# Designing a minibinder against a streptococcal cyclophilin-like domain

The target is a cyclophilin-like domain-containing protein from Streptococcus, of which this sequence may be a single domain. The binder is a 66-residue miniprotein.

Target sequence: MFLISIHEERFELQLLDSPAAREFEALLPLTIEMKHVNSNEVYATLGTRFTSEDKKAGQIYAGDLKLWNGEGLVLFYHDFPSQYAYTDLGTVVNVKGLAQALSHSSRVTFMKV

Starting binder: DEELINYVIQKVPYALLIGPSQNSEFFDYEEASSYLSEVIEELEEKGYSEEEIKEKASEEFEEYLQ

The predicted pose of the binder on its target:
Amino acid sequence: MFLISIHEERFELQLLDSPAAREFEALLPLTIEMKHVNSNEVYATLGTRFTSEDKKAGQIYAGDLKLWNGEGLVLFYHDFPSQYAYTDLGTVVNVKGLAQALSHSSRVTFMKV
Amino acid sequence: DEELINYVIQKVPYALLIGPSQNSEFFDYEEASSYLSEVIEELEEKGYSEEEIKEKASEEFEEYLQ
Repeated sequence: MFLISIHEERFELQLLDSPAAREFEALLPLTIEMKHVNSNEVYATLGTRFTSEDKKAGQIYAGDLKLWNGEGLVLFYHDFPSQYAYTDLGTVVNVKGLAQALSHSSRVTFMKV
Repeated sequence: DEELINYVIQKVPYALLIGPSQNSEFFDYEEASSYLSEVIEELEEKGYSEEEIKEKASEEFEEYLQ
């Protein structure tokens, strides 16, 4: 089971069964300072290149966790359309409070329990 | 050309491509693709190799976004 901890809130994360998601899992626990982008997501480079399978997003949903250019971790907290390509890593099961937590802190901890 | 365009898009810093800045408006995929198609075509006409086009188009696009 996977969790995201932001500020004082915890969110359940479901990771895909994919090469990229398994490589990401191997880095956990991971605490990372992320940067808000476009009022829709937080972004941080992981400093390593992952096995990736980029696909056009089409529609992004709050709670989506994706990989940009095989090295950038992106956590989305709003729904919006996008034609940019990402590799999917997983999704947050219940996004209630996610955007608010990220407005208080962009220091994000990913963990396996 | 789509493959090359997407390569160039992914080479620029994410925050510069996606996020607003003081010197740019929000830039969507259709506008990026159209701009890069023109840049790549010009570089091809000048006879640059694919590797040179990747580098030159990426640099030019990053400057354009700033």

The site combines strands bearing Val37, Glu41, Tyr43, Trp68 and Val74 with loops bearing Asn38, Gln83, Tyr84 and Tyr86. The binder meets it mainly through helix 1 and the following loop. All structures and binding outcomes here are computational estimates, and none has been measured.

Each candidate is made from the running best, initially the starting binder. Its edits carry forward only if it comes out ahead.

## Helix 1 and the adjoining loop

Candidate 1: Does the L17Y, I18Y variant gain or lose affinity for the target?

Result: It is predicted to lose much of its affinity. The binder's Leu17 packs against target Trp68 and Tyr84, and its Ile18 against target Val37, Asn38 and Tyr84. The tyrosines may be too bulky or polar here, and the variant has no reliable pose.

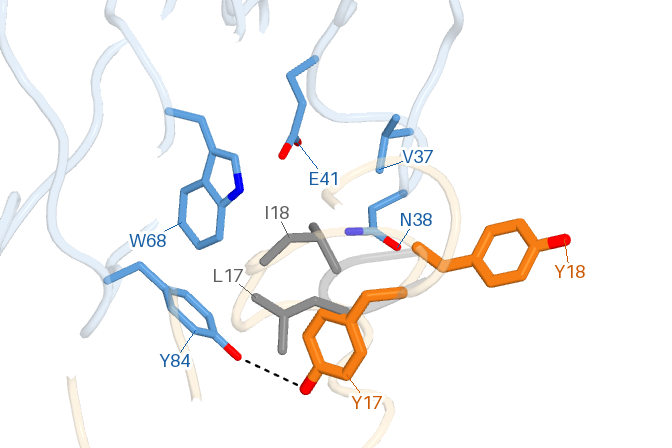
L17Y and I18Y near target Val37, Asn38, Trp68 and Tyr84, with old side chains gray, new ones orange and target residues blue. Throughout, dashed lines are the polar contacts of just the one model drawn; the description keeps to bonds found in a majority of the models.

Candidate 2: Does the P13I, A15G variant outperform the running best at binding?

Result: No, it is predicted to underperform. Binder Pro13 has no lasting contact, and Ala15 only grazes target Lys35 and Val37. Such slight contacts do not explain why the pose becomes uncertain.

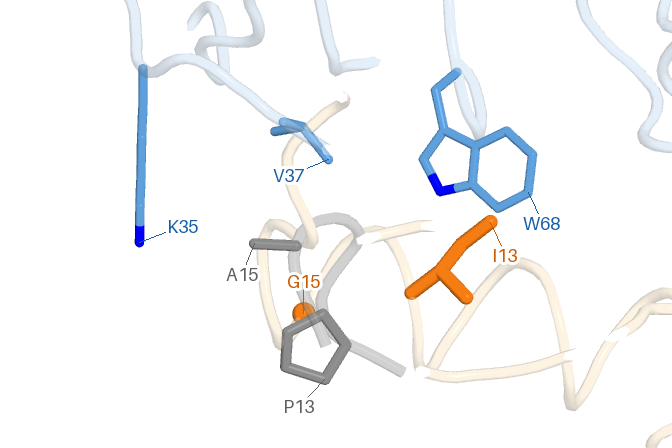
P13I and A15G laid onto the earlier pose, near target Lys35, Val37 and Trp68.

Candidate 3: Do E2S, L17W and E44K leave the target bound more firmly?

Result: No, less firmly in the model. Serine cannot keep binder Glu2's salt bridge to target Lys56, and tryptophan enlarges the side chain lying against target Trp68 and Tyr84. Binder Glu44 has no steady contact to lose. With no dependable pose, the cause stays open.

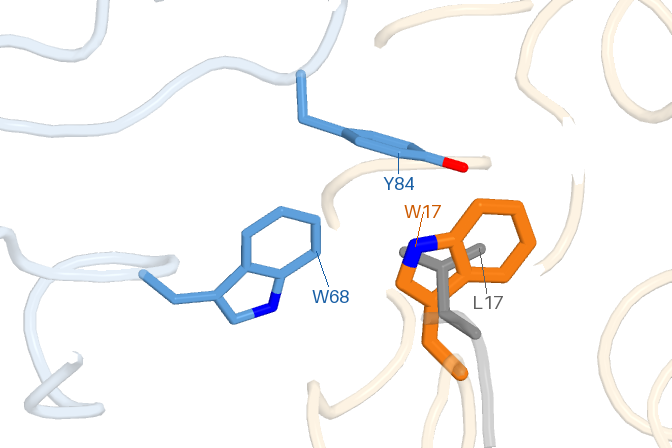
L17W beside target Trp68 and Tyr84.

Candidate 4: How do Q10T, Y14I and P20H alter the interaction with the target?

Result: The predicted interaction is greatly diminished, with no clear pose. Binder Tyr14 nestles among target Val37, Tyr43, Trp68 and Val74 and hydrogen-bonds to Glu41 and Tyr86. Isoleucine has neither its ring nor its hydroxyl. Threonine may also fall short of target Asp54, which binder Gln10 hydrogen-bonds to. Binder Pro20 has no steady contact here.

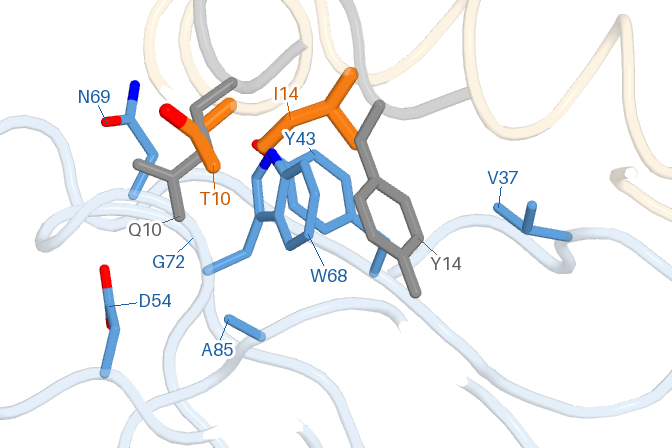
Y14I and Q10T laid onto the earlier pose, near target Val37, Tyr43, Asp54 and Trp68.

Candidate 5: Is affinity gained or lost with P13S, L17W and E63K?

Result: Predicted affinity rises greatly, and this becomes the running best. The pose shifts: where binder Leu17 met target Trp68 and Tyr84, Trp17 lies against target Lys35 and Tyr43. Its broad ring plausibly suits the lysine's carbon chain and the neighboring aromatic.

Binder Asn6 now hydrogen-bonds to the backbone of target Gln83 and packs on Tyr84, while binder Tyr7 meets target Trp68. Binder Ile9 leaves Trp68, and Gln10 gives up its bonds to target Asp54 and Asn69.

Binder positions 13 and 63 make no steady contact before or after, though removing proline may relax helix 1. L17W also appears in the weaker candidate 3, so the credit belongs to the combination.

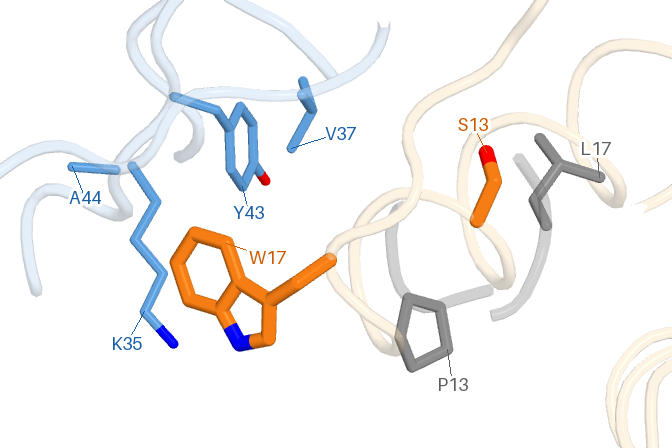
L17W and P13S near target Lys35, Val37 and Tyr43, with the old binder laid onto the new pose.

## The loop and the flanks of helix 1

Candidate 6: Does the G19A, S21P variant bind better than the running best?

Result: No, it is predicted to bind far worse and has no settled pose. Binder Gly19 brushes target Val37 and Asn38, and the backbone of binder Ser21 hydrogen-bonds to target Tyr84. Both edits restrict backbone angles, perhaps denying the loop the shape it needs.

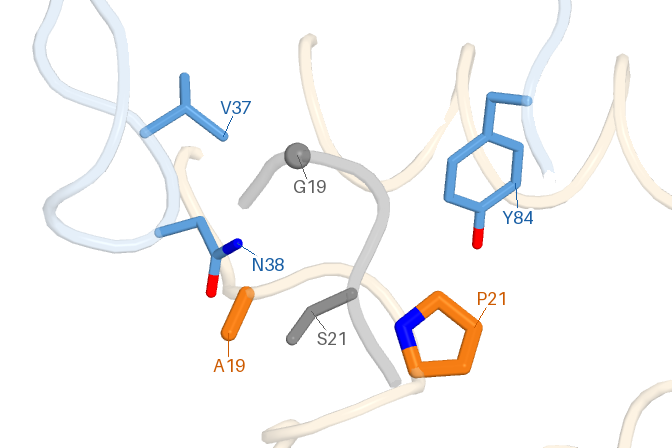
S21P and G19A near target Val37, Asn38 and Tyr84.

Candidate 7: Is the target held more firmly with W17G and G19A?

Result: No, the modelled hold is far weaker, and the pose is uncertain. Glycine removes the binder ring that covers target Lys35 and Tyr43, while alanine adds a methyl close to target Val37 and Asn38. Either could contribute.

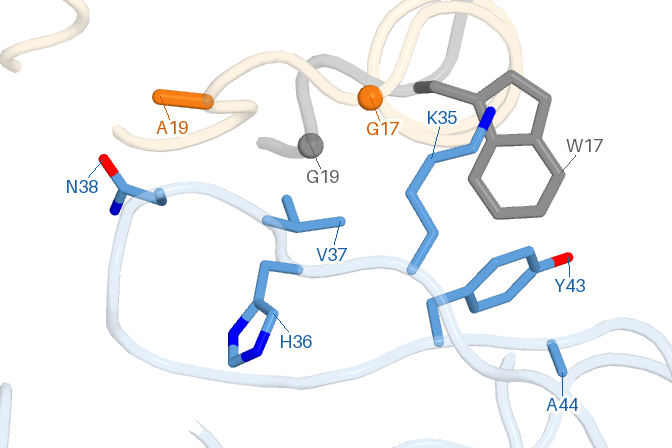
W17G and G19A near target Lys35, Val37, Asn38 and Tyr43.

Candidate 8: What do E2S and A15G do to the interaction?

Result: The predicted interaction is enhanced, and both edits join the running best. In the shifted pose, binder Glu2 only skims target Lys56, and Ser2 makes no steady contact. Neither does binder position 15, as alanine or glycine. The contacts do not explain the gain. Both edits appear in earlier, weaker candidates, so their effect may depend on context.

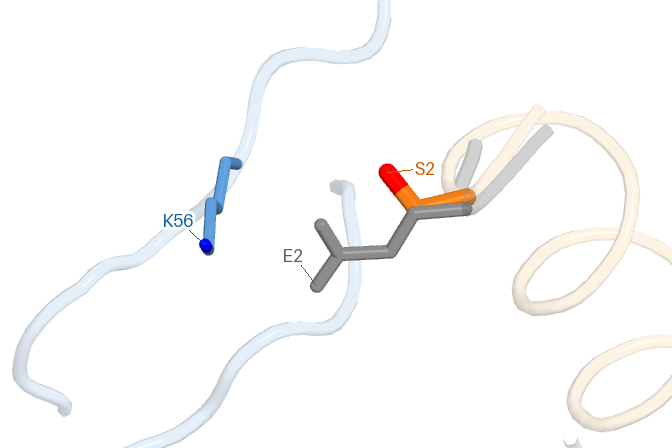
E2S near target Lys56.

## The pocket around binder Tyr14

Candidate 9: Does affinity rise or fall with N6R, I9L and Y14R?

Result: It is predicted to fall sharply, and no reliable pose emerges. Arginine at binder position 14 could in principle pair with target Glu41, but it puts a flexible, charged chain in a largely aromatic pocket. The other edits may disturb binder Asn6's bond to the target Gln83 backbone and binder Ile9's fit against target Tyr84.

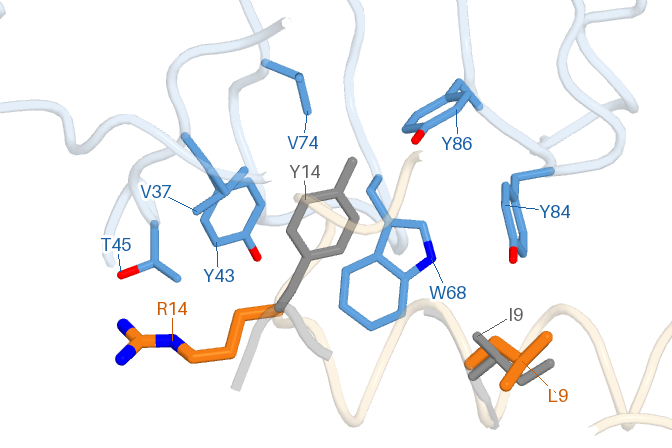
Y14R and I9L laid onto the earlier pose, near target Tyr43, Trp68, Tyr84 and Tyr86.

Candidate 10: Does the K11W, Y14L, S21R variant outperform the running best?

Result: No, it falls far behind in the prediction, without a clear pose. Leucine is hydrophobic but cannot make binder Tyr14's hydrogen bonds to target Glu41 and Tyr86. The other edits put bulk where binder Lys11 rests on target Trp68 and where binder Ser21 hydrogen-bonds to target Asn38.

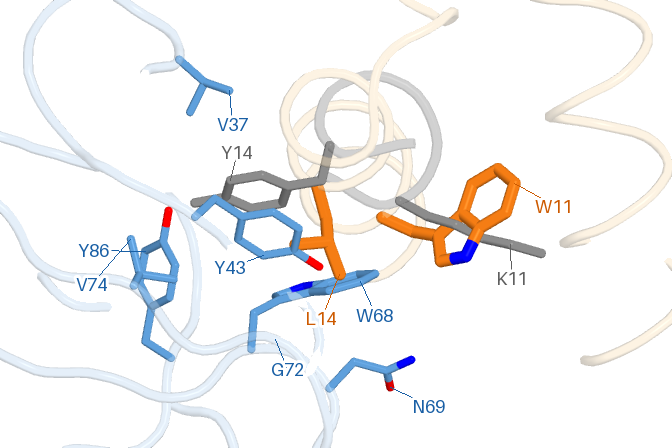
Y14L and K11W laid onto the earlier pose, near target Val37, Tyr43, Trp68 and Tyr86.

Candidate 11: Do Y14F, P20V and S21P give a firmer grip on the target?

Result: No, the computed grip is much weaker, and the pose is unresolved. Phenylalanine keeps binder Tyr14's ring but drops its hydroxyl. However, the loop changes too: binder Pro20 packs on target Tyr84, and both it and Ser21 hydrogen-bond to target Asn38. The hydroxyl's own worth is therefore not isolated.

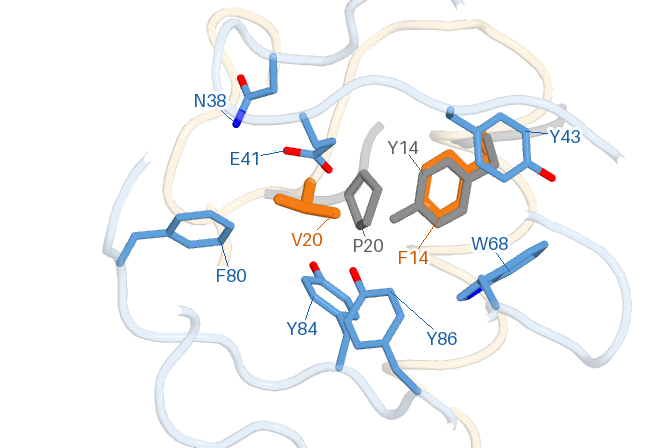
Y14F and P20V near target Asn38, Glu41, Tyr84 and Tyr86.

## The loop along target Asn38, Gln83 and Tyr84

Candidate 12: How do I18M, F27Y and Y29W change the interaction?

Result: It is greatly diminished in the model, with no dependable pose. Binder Ile18 bonds backbone to backbone with target Asn38, which methionine could also do. Binder Phe27 just reaches target Tyr84, and Tyr29 packs on target Gln83 and Tyr84. Larger rings might crowd this edge or disturb the binder's fold.

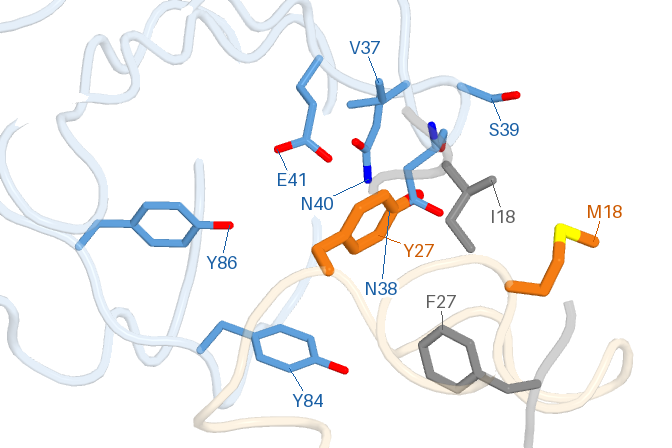
I18M and F27Y laid onto the earlier pose, near target Val37, Asn38 and Tyr84.

Candidate 13: Does the G19A, Q22E variant gain or lose affinity?

Result: It shows a large predicted loss and no settled pose. Binder Gln22 hydrogen-bonds to target Gln83, and glutamate adds a charge while removing the side chain's donor group. G19A, beside target Val37 and Asn38, again accompanies a large loss, though never as the sole edit.

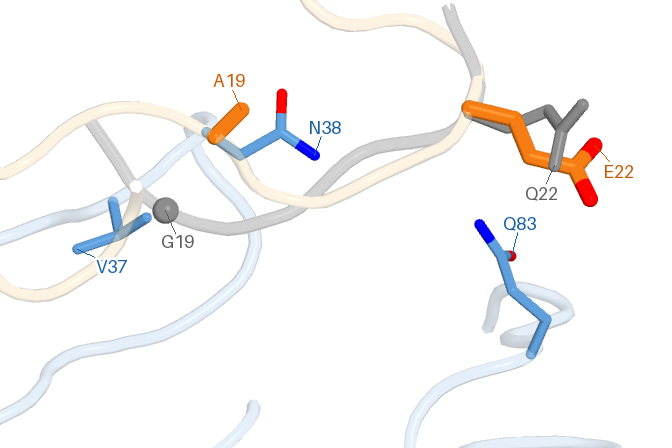
G19A and Q22E near target Val37, Asn38 and Gln83.

Candidate 14: Does the W17G, G19S variant bind better than the running best?

Result: No, it is predicted to bind far worse. Binder Gly17 merely grazes target His36, abandoning Lys35 and Tyr43, while binder Ser19 packs on target Asn38. The binder backbone gains bonds from Gly15 to target Lys35 and from Pro20 to target Tyr84. Yet binder Asn6 and Gln10 lose their bonds to the target backbone, and Ile9 leaves target Tyr84. The new contacts apparently cannot offset these losses.

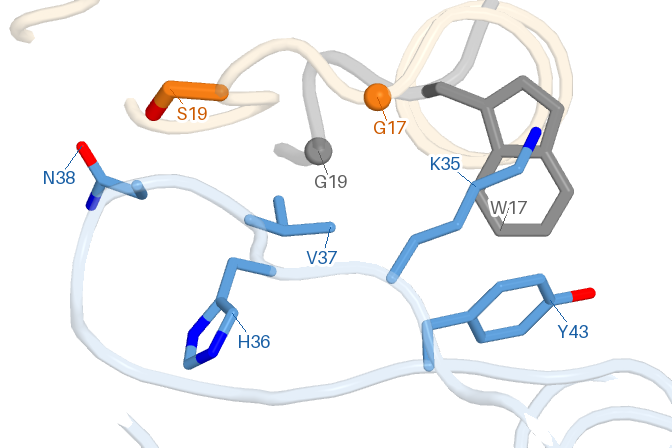
W17G and G19S near target Lys35, His36, Asn38 and Tyr43.

## Helix 1 beside target Trp68

Candidate 15: Do Q10F, F27W and Y29K leave the target bound more firmly?

Result: No, far less firmly by prediction, and the pose is uncertain. Binder Gln10 packs on target Trp68 and Tyr84 and hydrogen-bonds to Trp68 and the Ala85 backbone. Phenylalanine offers packing but cannot make those bonds. The other edits enlarge binder Phe27 near target Tyr84 and remove the binder ring against target Gln83 and Tyr84.

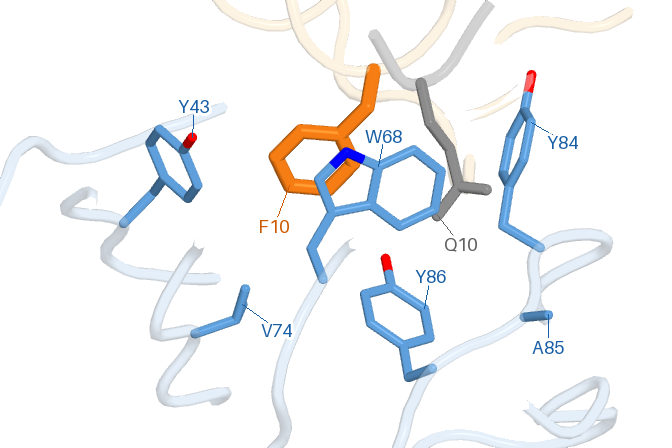
Q10F near target Trp68, Tyr84 and Ala85.

Candidate 16: How do Q10T and K11M affect the interaction?

Result: The predicted interaction is greatly diminished. Binder Met11 rests on target Trp68 as lysine did. Binder Thr10 keeps the packing and the Trp68 hydrogen bond but loses the bond to the target Ala85 backbone, probably because it is shorter. Binder Asn6 and Ser21 also lose bonds to target Gln83 and Tyr84, respectively, although binder Gln22 gains packing on Gln83. This suggests that packing alone cannot replace the hydrogen-bond network.

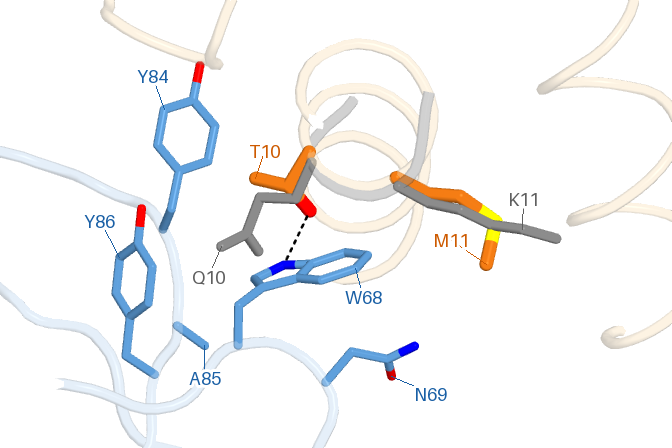
Q10T and K11M near target Trp68, Tyr84 and Ala85.

Candidate 17: Is affinity gained or lost with Q10M, K11F and P20E?

Result: Much of the predicted affinity is lost, along with any clear pose. Methionine has roughly binder Gln10's reach but no amide to bond with target Trp68 and Ala85. Phenylalanine may crowd Trp68 where binder Lys11 lies, and glutamate removes the rigid binder Pro20 ring from target Tyr84.

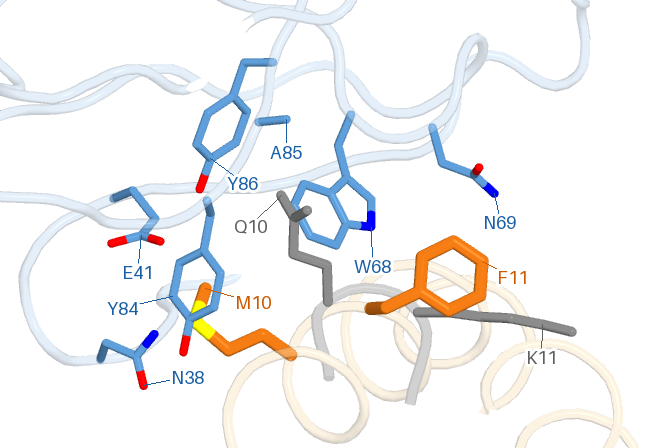
Q10M and K11F near target Trp68, Tyr84 and Ala85.

## The whole interface

The best design overall is candidate 8, carrying E2S, P13S, A15G, L17W and E63K. It is predicted to bind far better than the starting binder, and its interface is modelled with confidence.

Final binder: DSELINYVIQKVSYGLWIGPSQNSEFFDYEEASSYLSEVIEELEEKGYSEEEIKEKASEEFEKYLQ

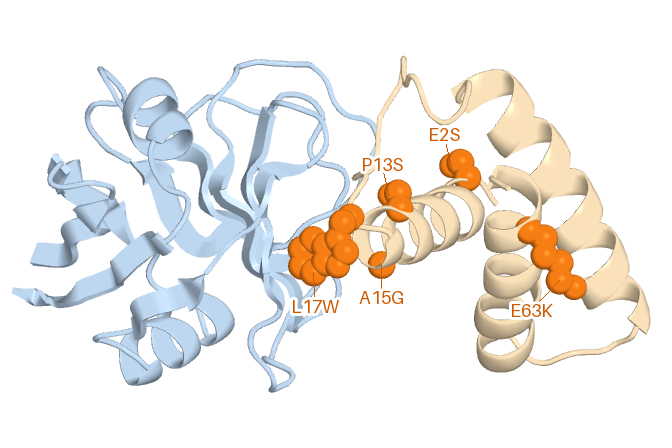
The final complex, with the target pale blue, the binder pale orange and side chains that differ from the start as orange spheres.

Since every candidate combines edits, preferences at individual positions remain inferences. On helix 1, the predictions favor tyrosine at position 14, with its ring among target Val37, Tyr43, Trp68 and Tyr86 and hydrogen bonds to Glu41 and Tyr86. They favor amides at binder positions 6 and 10 that reach the target backbone at Gln83 and Ala85. Binder Tyr7, Ile9 and Lys11 supply nonpolar surface against target Trp68 and Tyr84.

In the loop, the predictions favor a broad tryptophan ring at position 17 against target Lys35 and Tyr43, in the company of Ser13 and Lys63. They also favor keeping binder Ile18, Gly19, Pro20, Ser21 and Gln22, whose shape and hydrogen bonds follow target Asn38, Gln83 and Tyr84, with binder Tyr29 covering that edge.

The predictions argue against replacing binder Tyr14, shortening Gln10 or making it nonpolar, stripping the ring from Trp17, and adding a side chain at position 19 or a proline at 21. They favor a binder that covers this target's aromatic residues while keeping its hydrogen bonds intact.